Scientist: The target is a DUF261 domain-containing protein from Borreliaceae, with this sequence: MMIESIRQDNKQLISCIGKWGCYFLCLHYFISVFKGIEFTVSDININYGKFVCMELIRSNCYILDPCRILKAYGLATSVRRESSTYKPVGREFEISEVKIKDLAGYHFMATRDSSVLYDSLALKERGMSYSITSKRIFNLI

The starting nanobody, numbered sequentially along its chain, is: QVQLVESGGGLVQAGGSLRLSCAASGFTVKDYVMYWYRQAPGKEREWVAAIYPVRDRKEYADSVKGRFTISRDNAKNTVYLQMNSLKPEDTAVYYCYVQVSRDYWGQGTQVTVSA

In silico complex, binder last:
């Protein structure tokens, strides 16, 4: 899928997204999966500006209201935090928080039952070690 | 009225192949995300694969990527799981699953992979 080819090191991404936009990109992944929208880098940059203005994300890409971002594309959801071992049921989908070995901070990737669906940093491809520390579980309403 | 009926399970030697079928009725498979799950004895049910209505997007558990392929035939209202390069670890009851208004599970089909 086209979103899977977009990495955080893509030089056309707004710098903030390149540095801290992994969760934001995961939301675009799921919108693409459910709605069939092929986001370009330009589309993602435009969405950043829009959602900052709407106060759904901070200027540093911290996600304030992921469900309203999804709702903007017709996906009505609720979200909750679960442990790293939680297994999604039904039409739940998950964004996993991971800790990269020997690096400060946390990363987010799109997963299901801990299997990787989309990783904007391509950690496995780069041979990097990480562990899932928690999950954001979205339920389609 | 929604019904899912799995078939195609059996005994196969490691390295072999099987194709599972899930015949669906009471809804149109092309309009819903269709899933395969499996459950080995004494273990929790685990997700294996999904196929999405939009562009037949397919997703797989890491343990089966490159070996299993989910597909569907909309004319037959049927979902398939092609399982290649089978390993003893793949031994399980395989379930077809869909959420329409509520959760629907098939009765399952046994796959046994001998060493």
């Amino acid at each position: 899928m086209m979103i899977e080819s977009i990495r955080q090191d893509n030089k056309q991404l707004i710098s903030c997204i390149g540095k801290w936009g992994c969760y934001f990109l995961c939301l675009h992944y799921f919108i693409s999966v459910f709605k069939g929208i092929e986001f370009t880098v330009s589309d993602i940059n435009i969405n950043y500006g829009k959602f900052v203005c709407m106060e759904l994300i901070r200027s540093n890409c911290y996600i304030l209201d992921p469900c309203r971002i999804l709702k903007a594309y017709g996906l009505a959801t609720s979200v909750r935090r679960e442990s790293s071992t939680y297994k999604p049921v039904g039409r739940e989908f998950e964004i996993s928080e991971v800790k990269i070995k020997d690096l400060a901070g946390y990363h987010f990737m799109a997963t299901r039952d801990s299997s990787v669906l989309y990783d904007s940093l391509a950690l496995k491809e780069r041979g990097m070690s990480y562990s899932i520390t928690s999950k954001r579980i979205f339920n389609l309403i | 009225q929604v019904q899912l009926v799995e078939s195609g399970g059996g005994l196969v030697q490691a390295g072999g192949s099987l194709r599972l079928s899930c015949a669906a009725s009471g809804f149109t498979v092309k309009d819903y995300v269709m899933y395969w799950y499996r459950q080995a004895p004494g273990k929790e049910r685990e997700w294996v694969a999904a196929i999405y209505p939009v562009r037949d997007r397919k997703e797989y558990a890491d343990s089966v990527k490159g070996r299993f392929t989910i597909s569907r035939d909309n004319a037959k209202n049927t979902v398939y799981l092609q399982m290649n390069s089978l390993k003893p670890e793949d031994t399980a009851v395989y379930y077809c699953y869909v959420q329409v208004s509520r959760d629907y599970w098939g009765q399952g089909t046994q796959v046994t992979v001998s060493a």

Colleague: All structures and binding changes here are computed from modelled interfaces, not measured.

Scientist: What does Y52S do, in the nanobody's CDR2?

Colleague: It is predicted to diminish binding sharply. In the starting design, our baseline, Tyr52 rests against the target's Val33 and Phe34, and with serine the complex can't be modelled reliably. Serine is probably too small and polar to cover that hydrophobic patch.

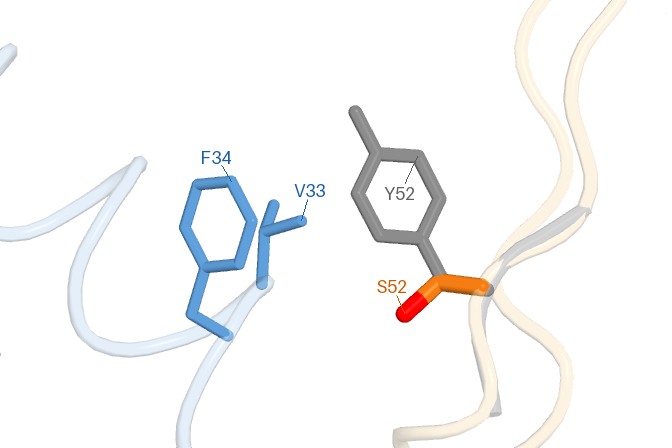
Y52S overlaid on the baseline pose near target Val33 and Phe34, with the old side chain gray, the new one orange and target residues blue. In every panel, a dashed line is a polar contact in that particular model; the description keeps to bonds found in a majority of the models.

Scientist: And R55N, in the same loop?

Colleague: Predicted binding stays about the same. Arg55 forms a salt bridge with the target's Glu38 and a hydrogen bond to the backbone of Gly36, whereas asparagine only grazes Gly36. Those interactions may be worth little here, perhaps because water competes for them. The baseline keeps arginine.

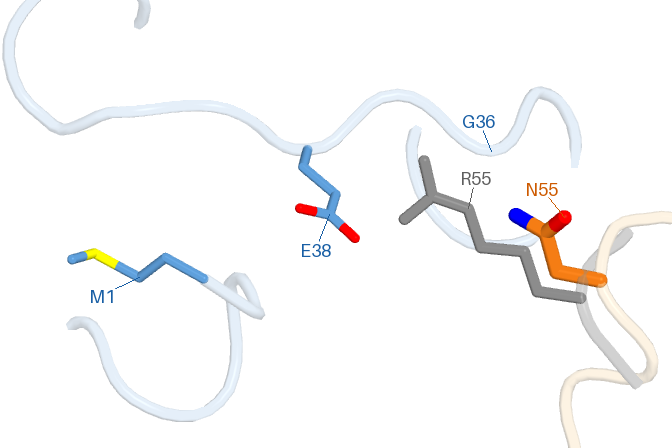
R55N with target Met1, Gly36 and Glu38.

Scientist: What about Y35M, in CDR1?

Colleague: That is expected to diminish binding greatly. Tyr35 lies against the target's Arg112, and the methionine variant finds no dependable binding position. A flat aromatic ring is a good partner for arginine, and a flexible chain may be a poor replacement.

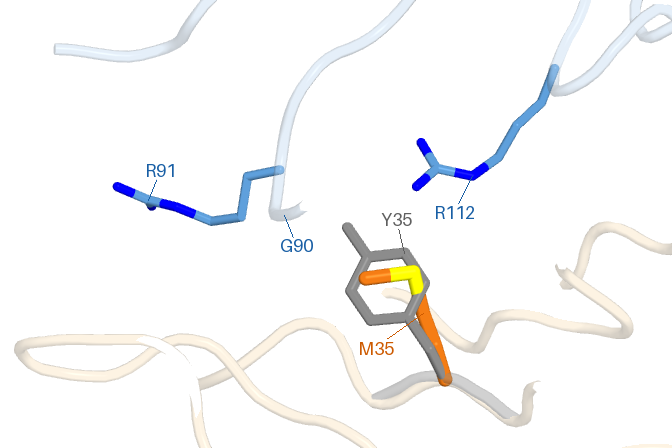
Y35M overlaid on the baseline pose, with target Gly90, Arg91 and Arg112.

Scientist: How does Q99S fare, in CDR3?

Colleague: It leaves predicted binding essentially unchanged. Gln99 touches the target's Arg91 and hydrogen-bonds to it, while serine keeps the contact without the bond. That bond therefore seems dispensable, but with nothing gained, glutamine stays.

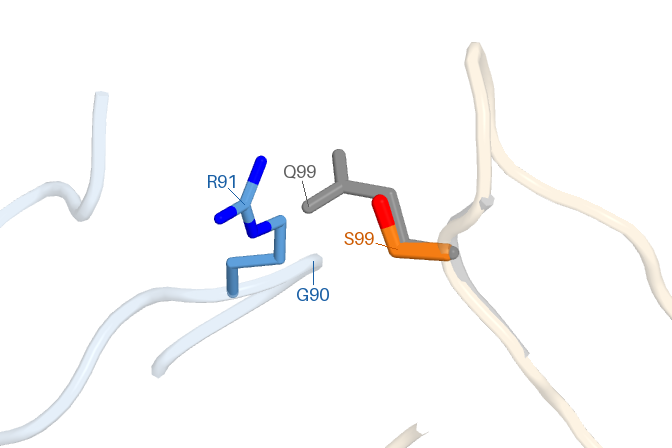
Q99S with target Gly90 and Arg91.

Scientist: Suppose position 35 takes a different aromatic, with Y35W?

Colleague: Tryptophan is predicted to diminish binding severely. Where tyrosine meets the target's Arg112, this variant gives no trustworthy arrangement to inspect. Aromatic character alone appears insufficient, so the site may need tyrosine's particular size or its hydroxyl.

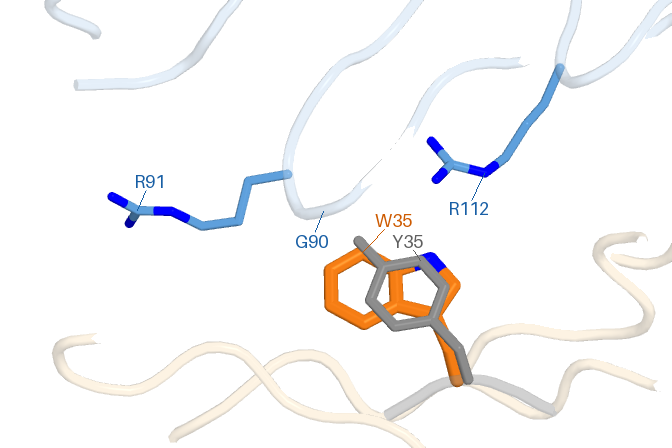
Y35W with target Gly90, Arg91 and Arg112.

Scientist: What happens with Y97T, in CDR3?

Colleague: The mutation is predicted to boost binding, and this variant becomes the baseline. Tyr97 sits against the target's Gly90 and hydrogen-bonds to its backbone, while threonine makes no consistent contact with the target.

The gains appear elsewhere. The nanobody's Tyr35 now lies against Gly90, and in the framework, Tyr37 hydrogen-bonds to the backbone of target Pro88 and the backbone of Trp47 bonds to target Asp113. Arg55 loses some close contact with Glu38 but keeps its salt bridge. My inference is that removing a bulky ring lets the target's loop settle against neighbouring nanobody residues. A side chain can make contacts of its own and still obstruct better ones.

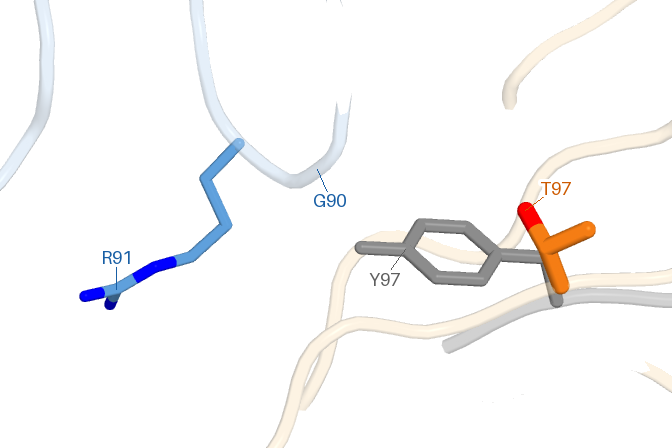
Y97T with target Gly90 and Arg91.

Scientist: From there, what about Y35L/D103S, in CDR1 and CDR3?

Colleague: Together they are predicted to diminish binding, so neither is kept. In this baseline, Tyr35 touches the target's Gly90 and Arg112 and hydrogen-bonds to the Gly90 backbone. Leucine only brushes Arg112. Asp103 has slight contact with target Val89 and Gly90, which serine doesn't maintain.

The nanobody's Tyr37 also loses its hydrogen bonds to Pro88 and Arg112, and Trp47 leaves target Leu117. A new bond from Gln99 to the backbone of target Glu92 apparently doesn't compensate. I suspect the missing tyrosine loosens this whole region, though the two mutations aren't separated.

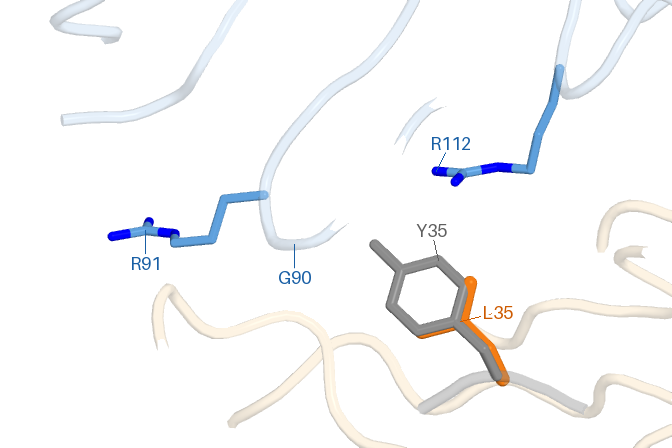
Y35L with target Gly90, Arg91 and Arg112.

Scientist: And Y35W/R55L?

Colleague: The prediction is that binding is greatly diminished, with no reliable model of the complex. Tryptophan lacks the hydroxyl that Tyr35 can offer the target's Gly90, and leucine can't reproduce Arg55's salt bridge to Glu38 or its hydrogen bond to Gly36. Y35W alone has a similar effect on the starting design, so it could suffice here, and we learn little about leucine.

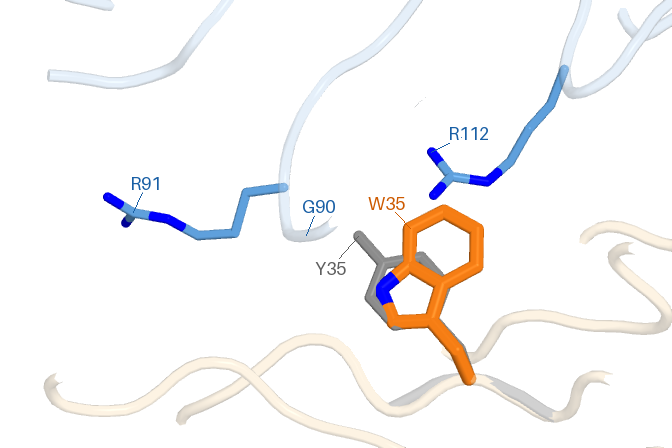
Y35W overlaid on the baseline pose, with target Gly90, Arg91 and Arg112.

Scientist: What does Y52G do?

Colleague: Glycine is expected to diminish binding drastically. It removes the side chain covering the target's Val33 and Phe34, and the nanobody's placement becomes uncertain. It may also make CDR2 more flexible, but the similar result with serine points to the lost ring as the common cause.

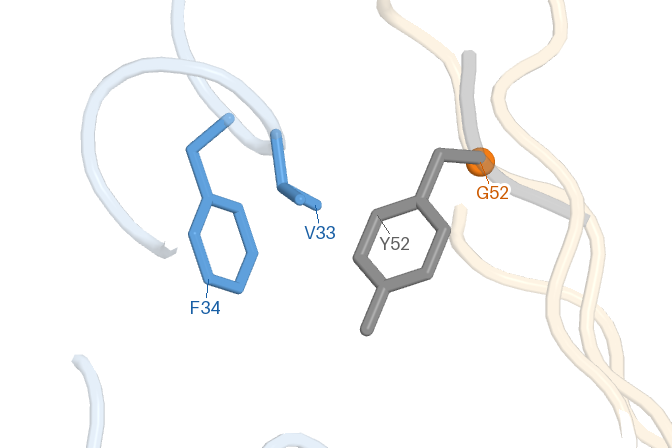
Y52G overlaid on the baseline pose, with target Val33 and Phe34.

Scientist: How about Y35E/E59I, in CDR1 and CDR2?

Colleague: For that pair, predicted binding is strongly diminished, and no dependable complex emerges. Glutamate at 35 could in principle pair with the target's Arg112, but it gives up the ring lying against that residue and Gly90. Glu59 hydrogen-bonds to target Tyr29 and touches Leu117, and isoleucine's side chain can't form such a bond. Either loss could be responsible.

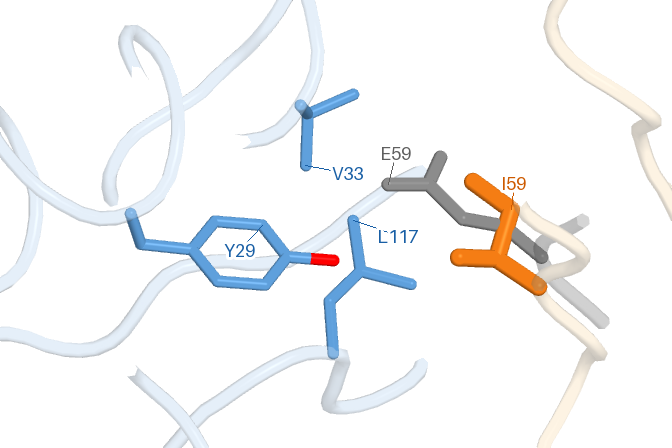
E59I with target Tyr29, Val33 and Leu117.

Scientist: What comes of R55K/D103E?

Colleague: This combination is predicted to boost binding, and both mutations join Y97T in the baseline. Lys55 does what arginine does, touching the target's Gly36, hydrogen-bonding to its backbone and forming a salt bridge with Glu38. At 103, where aspartate only skims Val89 and Gly90, glutamate rests against Gly90 and hydrogen-bonds to its backbone. The nanobody's Gln99 gives up a hydrogen bond to Arg91.

Glutamate is one carbon longer than aspartate, which plausibly gives it the reach it needs. That is the more visible change, but the mutations arrive together, so I can't assign the gain to one.

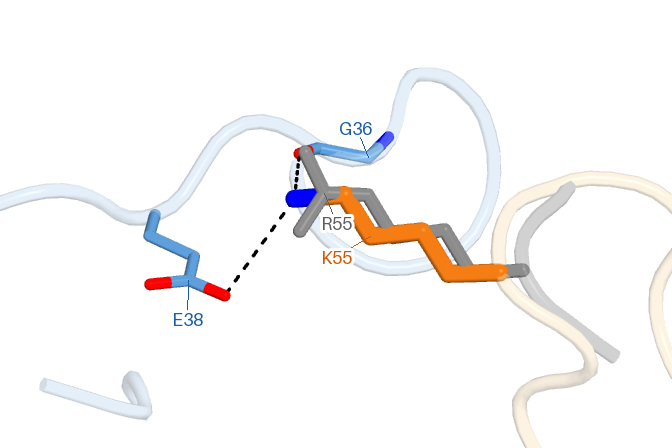
R55K with target Gly36 and Glu38.

Scientist: Then what about E59P/E103D?

Colleague: They are predicted to diminish binding by a wide margin, leaving the complex without a credible structure. Proline can't supply Glu59's hydrogen bond to the target's Tyr29, and it restricts the nanobody's backbone. Aspartate shortens the side chain that reaches Gly90. Since earlier baselines accommodate Asp103, proline is the likelier cause, though it isn't tested alone.

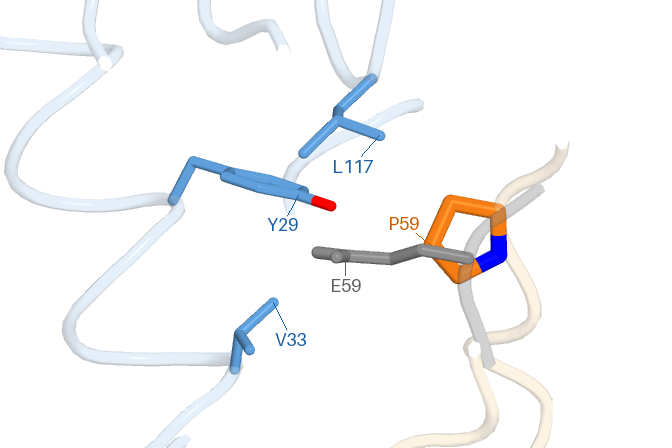
E59P with target Tyr29, Val33 and Leu117.

Scientist: And E103G by itself?

Colleague: It diminishes predicted binding. Glu103's contact and hydrogen bond with the target's Gly90 disappear, and glycine makes no lasting contact in their place. This suggests that the glutamate contributes, although extra flexibility in CDR3 could also play a part. The baseline keeps Glu103.

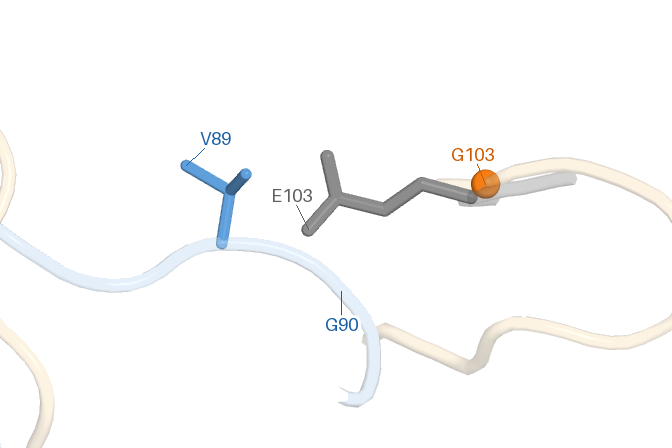
E103G with target Val89 and Gly90.

Scientist: What is the effect of Y52F?

Colleague: Phenylalanine is predicted to diminish binding, though less than serine or glycine does. Like tyrosine, it lies against the target's Val33 and Phe34, so those contacts don't explain the drop. One difference is that the nanobody's Glu59 now sits close to the target's Glu4, bringing negative charges together. Losing the hydroxyl may shift the local geometry, but that link is uncertain. Tyrosine stays.

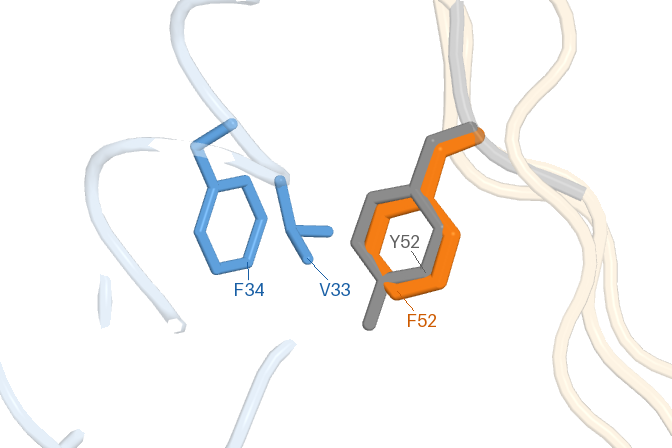
Y52F with target Val33 and Phe34.

Scientist: How does Y52H/R57Q, both in CDR2, compare with the baseline?

Colleague: Binding is expected to be heavily diminished, and the nanobody has no well-defined position on the target. Histidine offers Val33 and Phe34 a smaller, more polar ring. Arg57 forms a salt bridge with target Glu4, hydrogen-bonds to Ser32 and touches Met2 and Val33, whereas glutamine is shorter and uncharged. Both mutations could weaken the hold on the same helical patch, and their shares can't be separated.

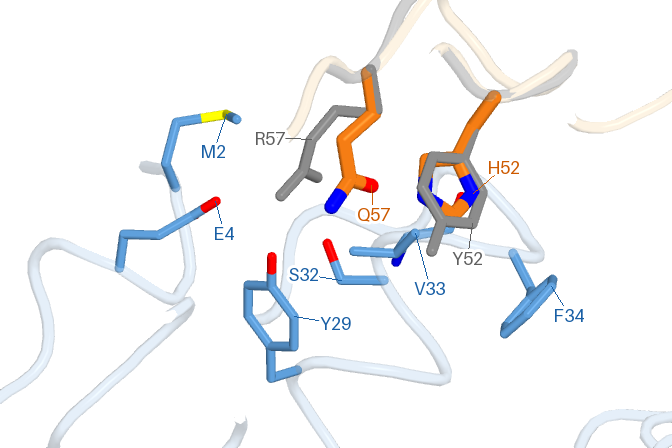
Y52H/R57Q overlaid on the baseline pose, with target Met2, Glu4, Tyr29, Ser32, Val33 and Phe34.

Scientist: What about R57G, with Tyr52 left in place?

Colleague: On its own, that mutation is predicted to diminish binding sharply, and the modelled complex is unreliable. Glycine has neither the charge to pair with the target's Glu4 nor a side chain to reach Met2, Ser32 and Val33. Arg57 thus seems far more important than the arginine originally at 55, although both form salt bridges. Its combination of polar and nonpolar contacts may be why, though glycine could also loosen the backbone.

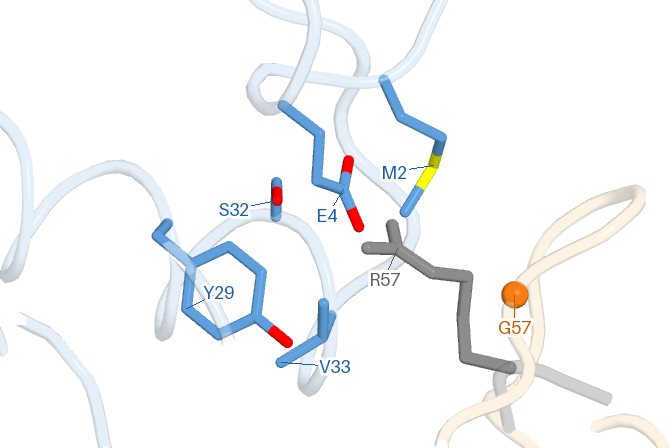
R57G with target Met2, Glu4, Tyr29, Ser32 and Val33.

Scientist: And Y52K/V54P?

Colleague: Those CDR2 mutations greatly diminish predicted binding, again without a convincing bound structure. Lysine puts a flexible, charged chain where tyrosine covers the target's Val33 and Phe34. Val54 touches target Phe34 and Gly36, and proline there could reshape the loop. The other results at 52 make lysine a plausible cause, but proline's effect remains unknown.

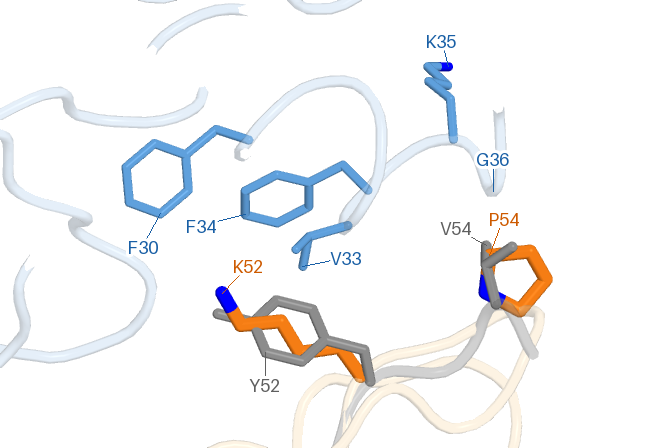
Y52K/V54P overlaid on the baseline pose, with target Phe30, Val33, Phe34, Lys35 and Gly36.

Scientist: Which design comes out best overall?

Colleague: The one carrying R55K/Y97T/D103E. Together these mutations are predicted to boost binding greatly over the start, and the interface is modelled with confidence. Its sequence is: QVQLVESGGGLVQAGGSLRLSCAASGFTVKDYVMYWYRQAPGKEREWVAAIYPVKDRKEYADSVKGRFTISRDNAKNTVYLQMNSLKPEDTAVYYCTVQVSREYWGQGTQVTVSA

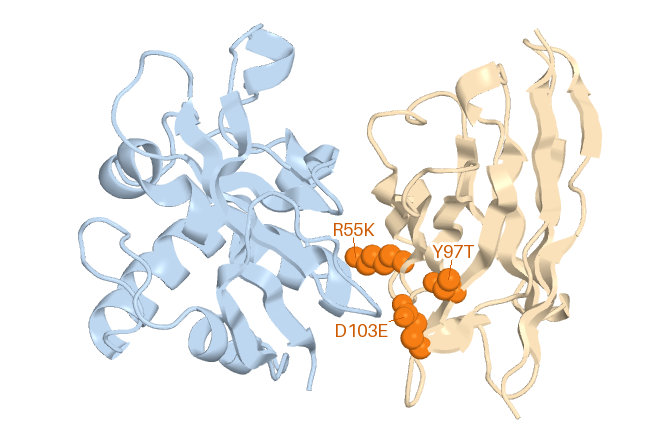
The whole final complex, with the target pale blue, the nanobody pale orange and the mutated side chains as orange spheres.

Scientist: So what does this target want from a binder?

Colleague: At the target's helical patch, the predictions favor Tyr52 over Val33 and Phe34, with a long, positive Arg57 reaching Glu4 and Ser32. Even phenylalanine falls short at 52. Lys55 pairs with target Glu38, though that position appears more forgiving, as does 99. Val54 and Glu59 are sensible to keep, but neither is changed in isolation.

Around the target's Gly90 and Arg112, they favor tyrosine at nanobody position 35, a smaller residue such as threonine at 97, and a glutamate at 103 long enough to reach the Gly90 backbone. The framework contributes untested contacts too: Tyr37 and Trp47 meet target Arg112, Glu44 touches Lys87, Asp62 pairs with Lys124, and Lys65 bonds to the Val116 backbone.

The predictions argue against replacing Tyr35 or Tyr52, stripping the side chain from 57 or 103, and restoring the bulky tyrosine at 97, where leaving room seems to help its neighbours engage the target.